Mutating a nanobody against a Gordonia TY-Chap protein

The target was the TY-Chap C-terminal domain-containing protein from Gordonia.

Target sequence, possibly a single domain of the protein: MEYRNQLESLMTLTAEQVDQACAGERINALVTLCYDEYLELRELAEEERANDADDRYAFYLQEASAWRDTARLLREIQAGGAATERAARSA

Starting nanobody, numbered sequentially along the chain: QLQLVESGGGLVQAGGSLRLSCTASGSSNYMGWFRQGPGKEREFVAVINNNGARTYYVDSVKGRFTISRDNAKNTLYLQMNSLKSEDTAVYYCAALSNARLDEVEYWGKGTRVTVSS

Nothing here was measured at the bench: every structure and every outcome came from a computational prediction.

1. The first mutation was N50Y, at a binder asparagine that rested against the target's M11. The predicted verdict was beneficial, so this candidate replaced the starting design as the reference, the best design so far and the basis for further mutations. The tyrosine also lay against M11. Methionine has a flexible, nonpolar side chain that pairs well with aromatic rings, so the ring probably offered it a better surface than the small, polar amide had.

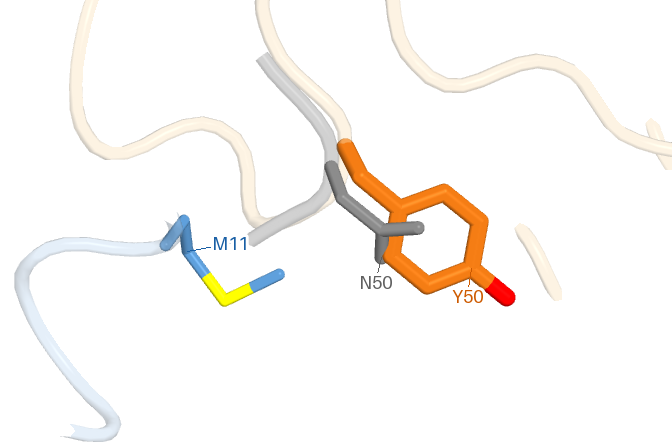
N50Y beside the target's M11, with the old side chain in gray, the new one in orange and the target in blue. Each close-up shows one of several predicted models, with close polar atoms joined by dashes; the description keeps to bonds found in a majority of the models.

2. Next came N29I+Y50K. The binder's N29 had no lasting contact with the target, while Y50 leaned on target M11. The binder with both mutations was predicted to underperform the reference, and the pair was dropped. K50 still reached M11, and I29 found no stable partner. A charged lysine may have suited the methionine less than a ring did, although this candidate alone could not separate the two mutations.

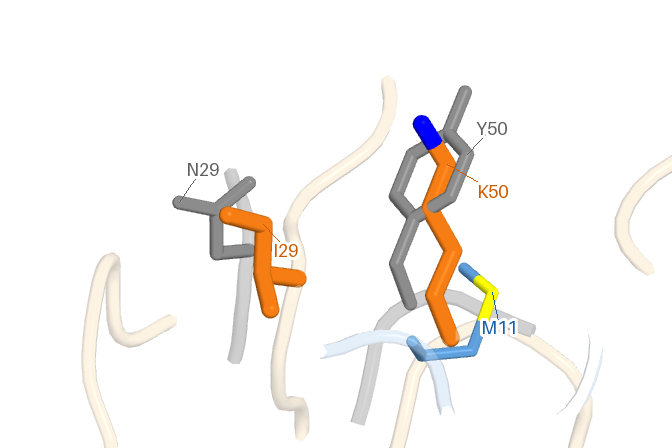
Y50K and N29I, shown with the target's M11.

3. L101V changed a leucine that nestled against the target's R56 and F59 and hydrogen-bonded through its own backbone to target Y60. In this variant, predicted recognition of the target was far poorer than in the reference, so leucine stayed. The binder could no longer be placed reliably, leaving no new contacts to read. Valine is shorter and branches closer to the backbone, and may have failed to fill the same space.

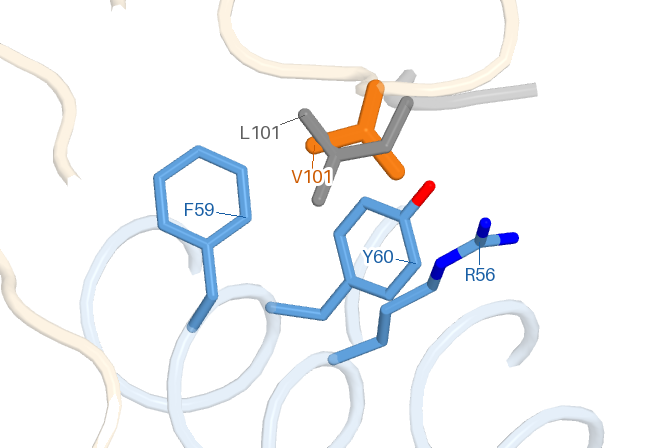
L101V among the target's R56, F59 and Y60.

4. T55I+R100G altered a threonine that only grazed target Q62 and an arginine that formed a salt bridge with target E40 while lying against L44. The computed verdict was strongly detrimental, and neither mutation was kept. No dependable binding arrangement emerged. Glycine would remove the arginine's side-chain contacts and could loosen its loop, but the isoleucine might also have contributed.

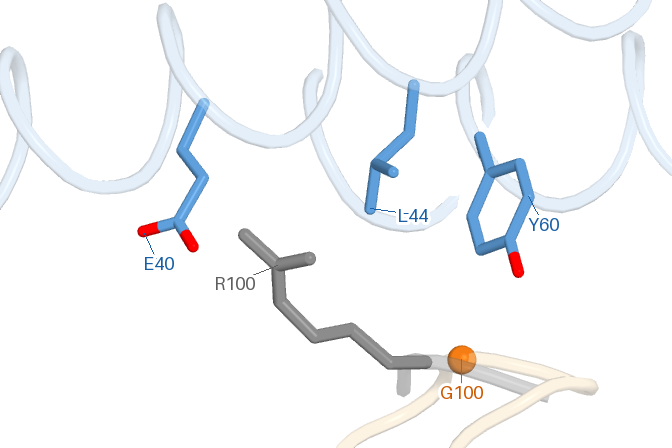
R100G with the target's E40, L44 and Y60, the variant overlaid on the earlier design's pose.

5. R54N replaced an arginine with several partners on the target: it hydrogen-bonded to the backbone of L10, lay along Q62, E63 and A66, and formed a salt bridge with E63. The binder with R54N fell far short of the reference in the prediction and was set aside. Its position on the target became uncertain. A short, neutral asparagine presumably could not span those partners, and it had no charge to offer E63.

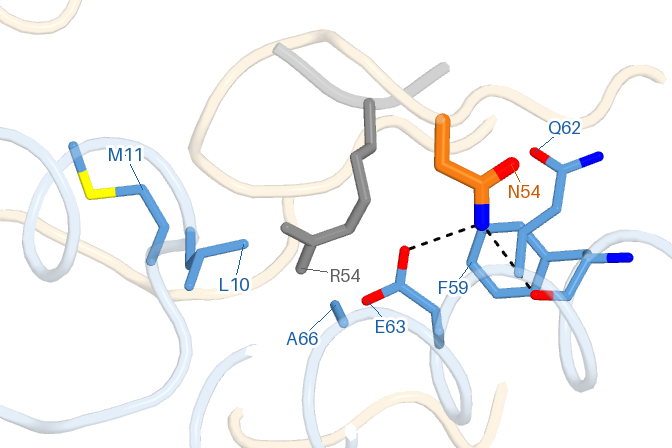
R54N with the target's L10, M11, F59, Q62, E63 and A66.

6. N51Y+Y56I changed two side chains that hydrogen-bonded to the target's backbone. Binder N51 bonded to S9 and touched M11, while binder Y56 bonded to D55 and covered D55, A58 and F59. Modelled recognition was poorer than in the reference, which was retained. The binder shifted: Y51 met target M11 and the backbone of L13, and I56 met target R56 and F59. The binder's A53 and R54 gained contacts with M11, and its K62 formed a salt bridge with target D55, but its V47 left F59 and its Y50 left M11. The new contacts apparently did not repay those lost, though neither mutation could be blamed alone.

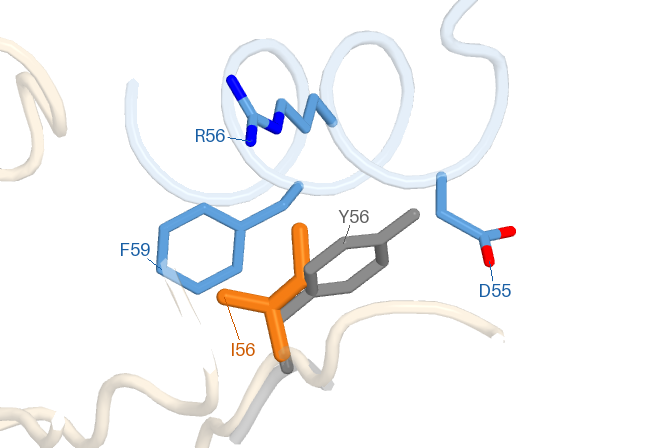
Y56I with the target's D55, R56 and F59, the old binder overlaid on the new pose.

7. T55N, on its own, changed the binder threonine that brushed the target's Q62. The prediction judged it detrimental, and threonine remained. The asparagine touched Q62 just as lightly, so the contacts did not explain the loss.

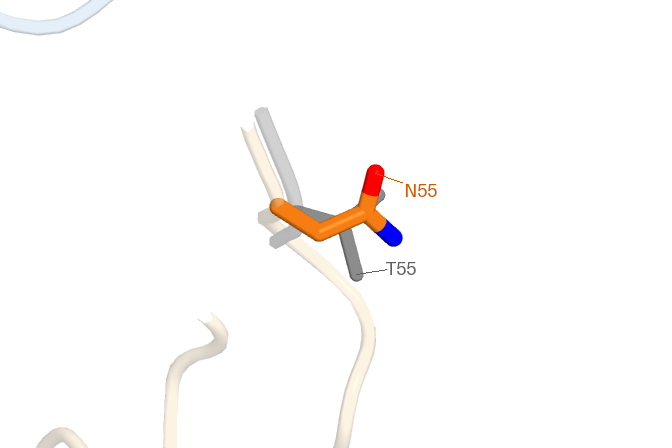
T55N, with no target residue near enough to be drawn.

8. In Y30I+L101N, the original tyrosine pressed against target E63 and hydrogen-bonded to it, while the leucine contacted target R56, F59 and Y60. The binder with this pair was predicted to underperform the reference by a wide margin, and it was discarded. No trustworthy complex was obtained. Isoleucine lacked the tyrosine's hydroxyl, and asparagine put a polar group where a nonpolar one had met F59. Either change, or both, could have been responsible.

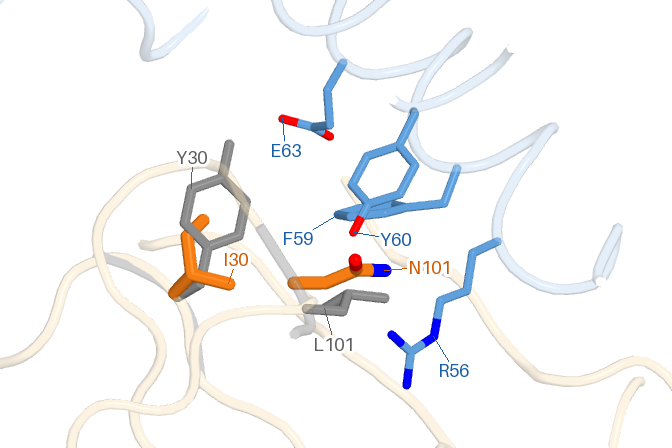
L101N and Y30I with the target's R56, F59, Y60 and E63, the variant overlaid on the earlier design's pose.

9. L101W put tryptophan in place of the same leucine, beside the target's R56, F59 and Y60. Computed recognition was much poorer than in the reference, and the mutation was not kept. The variant had no well-defined placement on the target. Tryptophan offered plenty of nonpolar surface, so the likely difficulty was fitting its broad, rigid rings into a space that suited leucine.

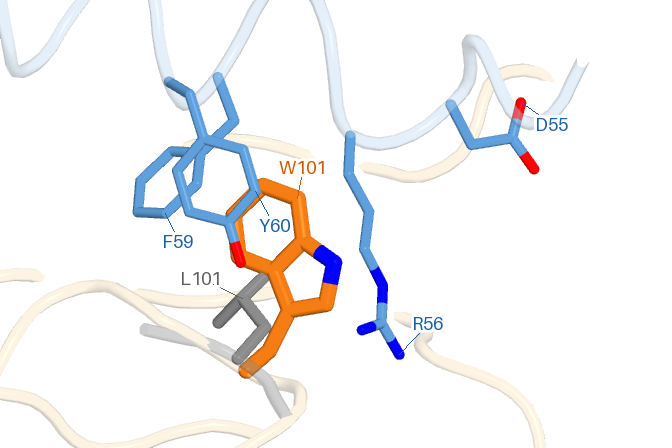
L101W with the target's D55, R56, F59 and Y60, the variant overlaid on the earlier design's pose.

10. L101Y exchanged that leucine, still lying against target R56 and F59, for tyrosine. The predicted effect was severely detrimental, and the reference stood. Once more the binder could not be positioned with confidence. With valine, tryptophan and tyrosine each faring badly alone, the position seemed to depend on leucine's particular size and shape, perhaps because these also aligned its backbone with target Y60.

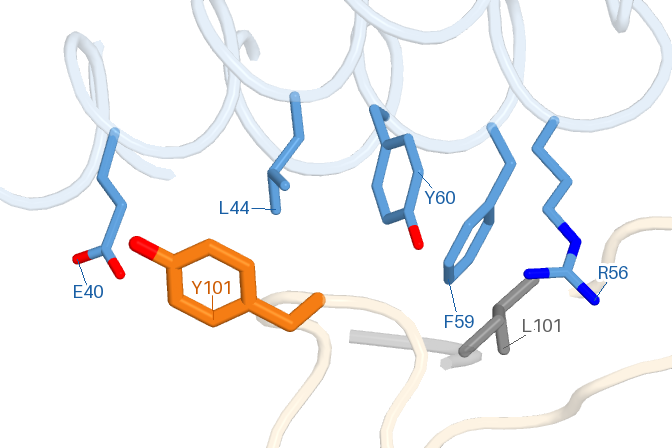
L101Y with the target's E40, L44, R56, F59 and Y60, the variant overlaid on the earlier design's pose.

11. E103D shortened a binder glutamate that had no persistent contact with the target. The binder with E103D roughly matched the reference in the prediction, and the mutation was not carried forward. The aspartate likewise found no partner. Its neighbor D102 gained a salt bridge with target R56 but also approached the negatively charged target E48. Those effects may have offset each other, or simply mattered little.

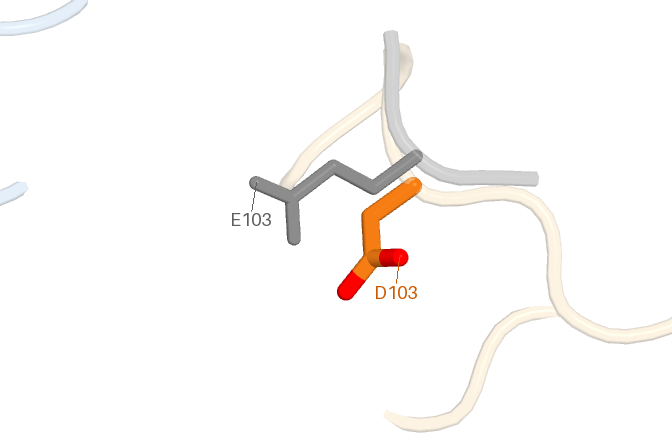
E103D, with no target residue close enough to appear.

12. N49I+R100V replaced an asparagine that skimmed target M11 and the arginine that paired with target E40 and rested on L44. Predicted recognition improved over the reference, and this candidate took its place. I49 now sat against M11, while V100 kept the L44 contact without the salt bridge. Binder D102 again lay near target R56 and E48, as it had without benefit in candidate 11. Better nonpolar packing was a plausible cause, though the gain could not be assigned to either mutation. The E40 salt bridge was evidently dispensable in this setting.

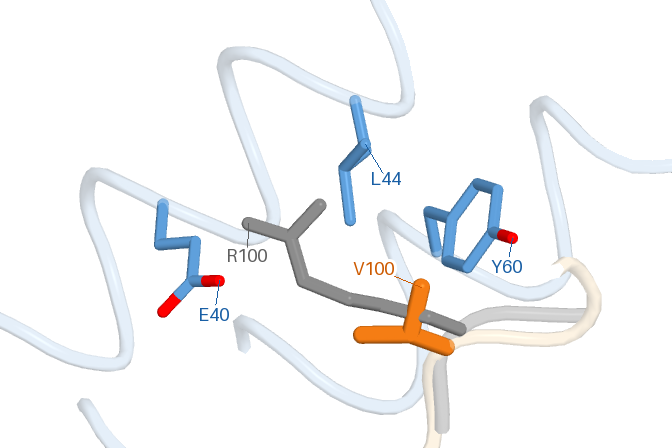
R100V with the target's E40, L44 and Y60.

13. N29I then returned alone, at an asparagine that by now made slight contact with target M11. The computed verdict was beneficial, and the candidate became the reference. I29 settled against M11, joining the binder's I49, Y50 and N51, and binder D102 was no longer close to target E48. The isoleucine probably extended the nonpolar surface around the methionine. This pointed to Y50K as the liability in candidate 2, although the surrounding binder had changed since then.

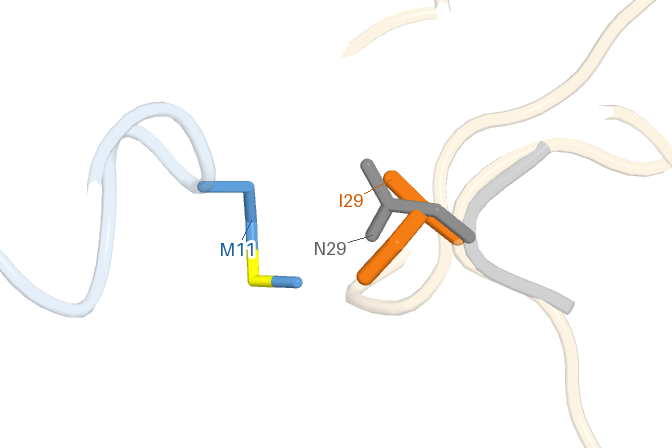
N29I beside the target's M11.

14. V47D introduced aspartate where a binder valine lay against the ring of target F59. The binder with V47D was predicted to trail far behind the reference, so valine was retained. There was no reliable complex to inspect. Holding a charged carboxylate against phenylalanine would strip away water without supplying a polar partner, which likely accounted for the loss.

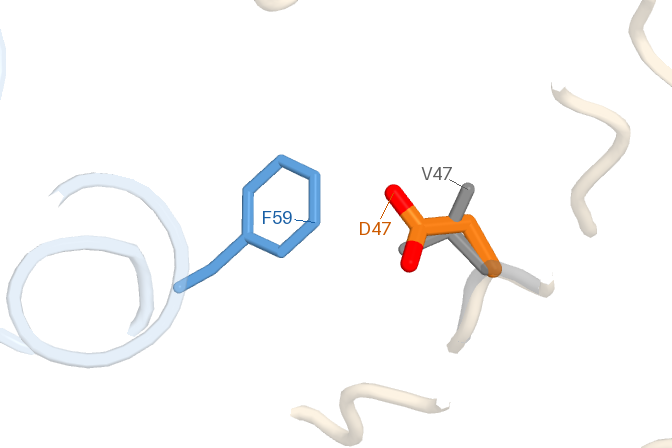
V47D with the target's F59, the variant overlaid on the earlier design's pose.

15. Y50W enlarged the binder's aromatic side chain next to target M11. In this variant, modelled recognition was poorer than in the reference, and tyrosine stayed. W50 still touched M11, but elsewhere the binder's F44 lost its contact with target R56. The larger rings may have disturbed the fit, suggesting that tyrosine's earlier advantage over asparagine involved suitable size as well as aromatic character.

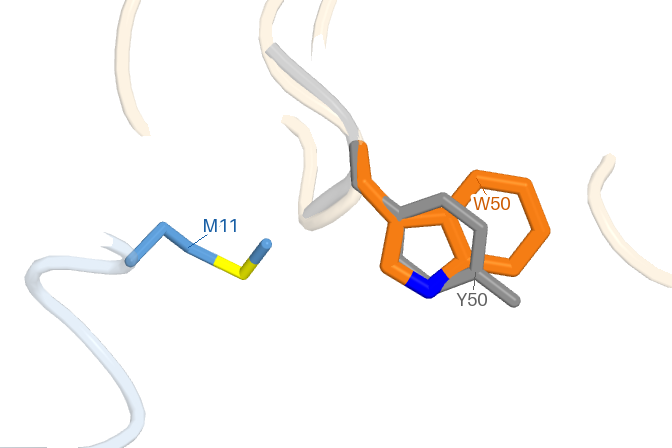
Y50W beside the target's M11.

16. A99I added bulk at a binder alanine tucked against the target's F59 and E63. The predicted verdict was heavily detrimental, and the reference was unchanged. The variant yielded no convincing placement. Alanine's methyl group probably occupied a tight spot, where a branched isoleucine would have held the two surfaces apart.

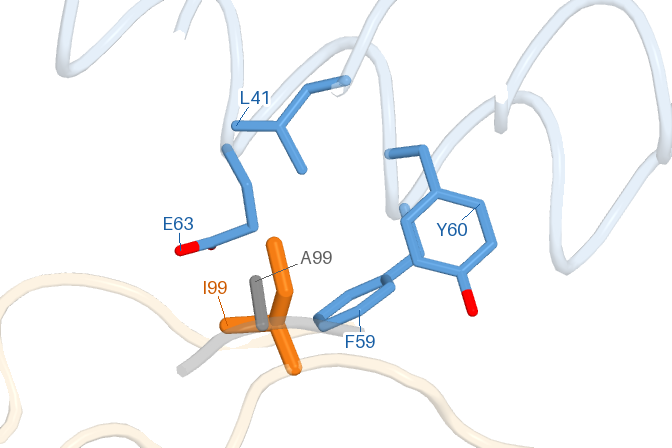
A99I with the target's L41, F59, Y60 and E63.

The best design overall was candidate 13, which carried N29I+N49I+N50Y+R100V. It was predicted to be far better than the starting nanobody, and its interface was modelled with confidence.

Final sequence: QLQLVESGGGLVQAGGSLRLSCTASGSSIYMGWFRQGPGKEREFVAVIIYNGARTYYVDSVKGRFTISRDNAKNTLYLQMNSLKSEDTAVYYCAALSNAVLDEVEYWGKGTRVTVSS

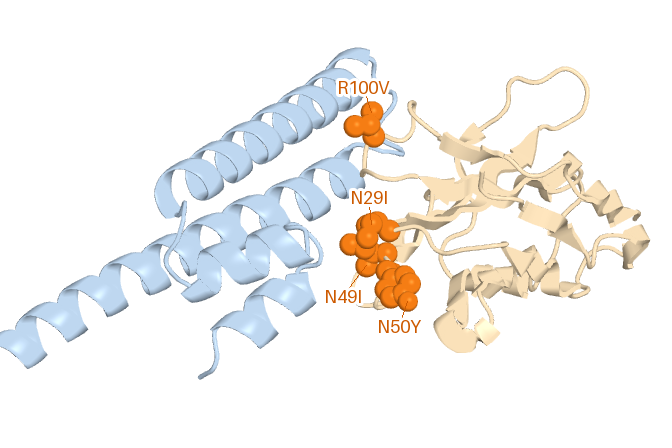
The whole final complex, with the target in pale blue, the binder in pale orange and the side chains that differ from the start as orange spheres.

Taken together, the predictions favored nonpolar packing around two target residues. The first was M11, in a loop, and every accepted candidate included a mutation beside it. The preferred binder surrounded it with I29, I49 and Y50, while N51 supplied a hydrogen bond to the backbone of target S9. The second was F59, in a helix, met by the binder's Y30, V47, Y56, A99 and L101. Here the predictions favored the existing fit: a nonpolar residue at 47, a small one at 99 and leucine at 101.

Among the polar contacts, the favored design kept the long, positive R54 reaching target L10 and E63, the Y30 hydroxyl on E63, and the Y56 hydroxyl on the backbone of target D55, although those tyrosines were changed only alongside other mutations. At binder position 100, valine against target L44 served without a salt bridge, and at 55 threonine was preferred for unclear reasons. The predictions argued against shortening or enlarging L101, adding negative charge at 47, adding bulk at 99, or trading R54 for a short, neutral residue. At 50 they favored tyrosine over asparagine, tryptophan and probably lysine.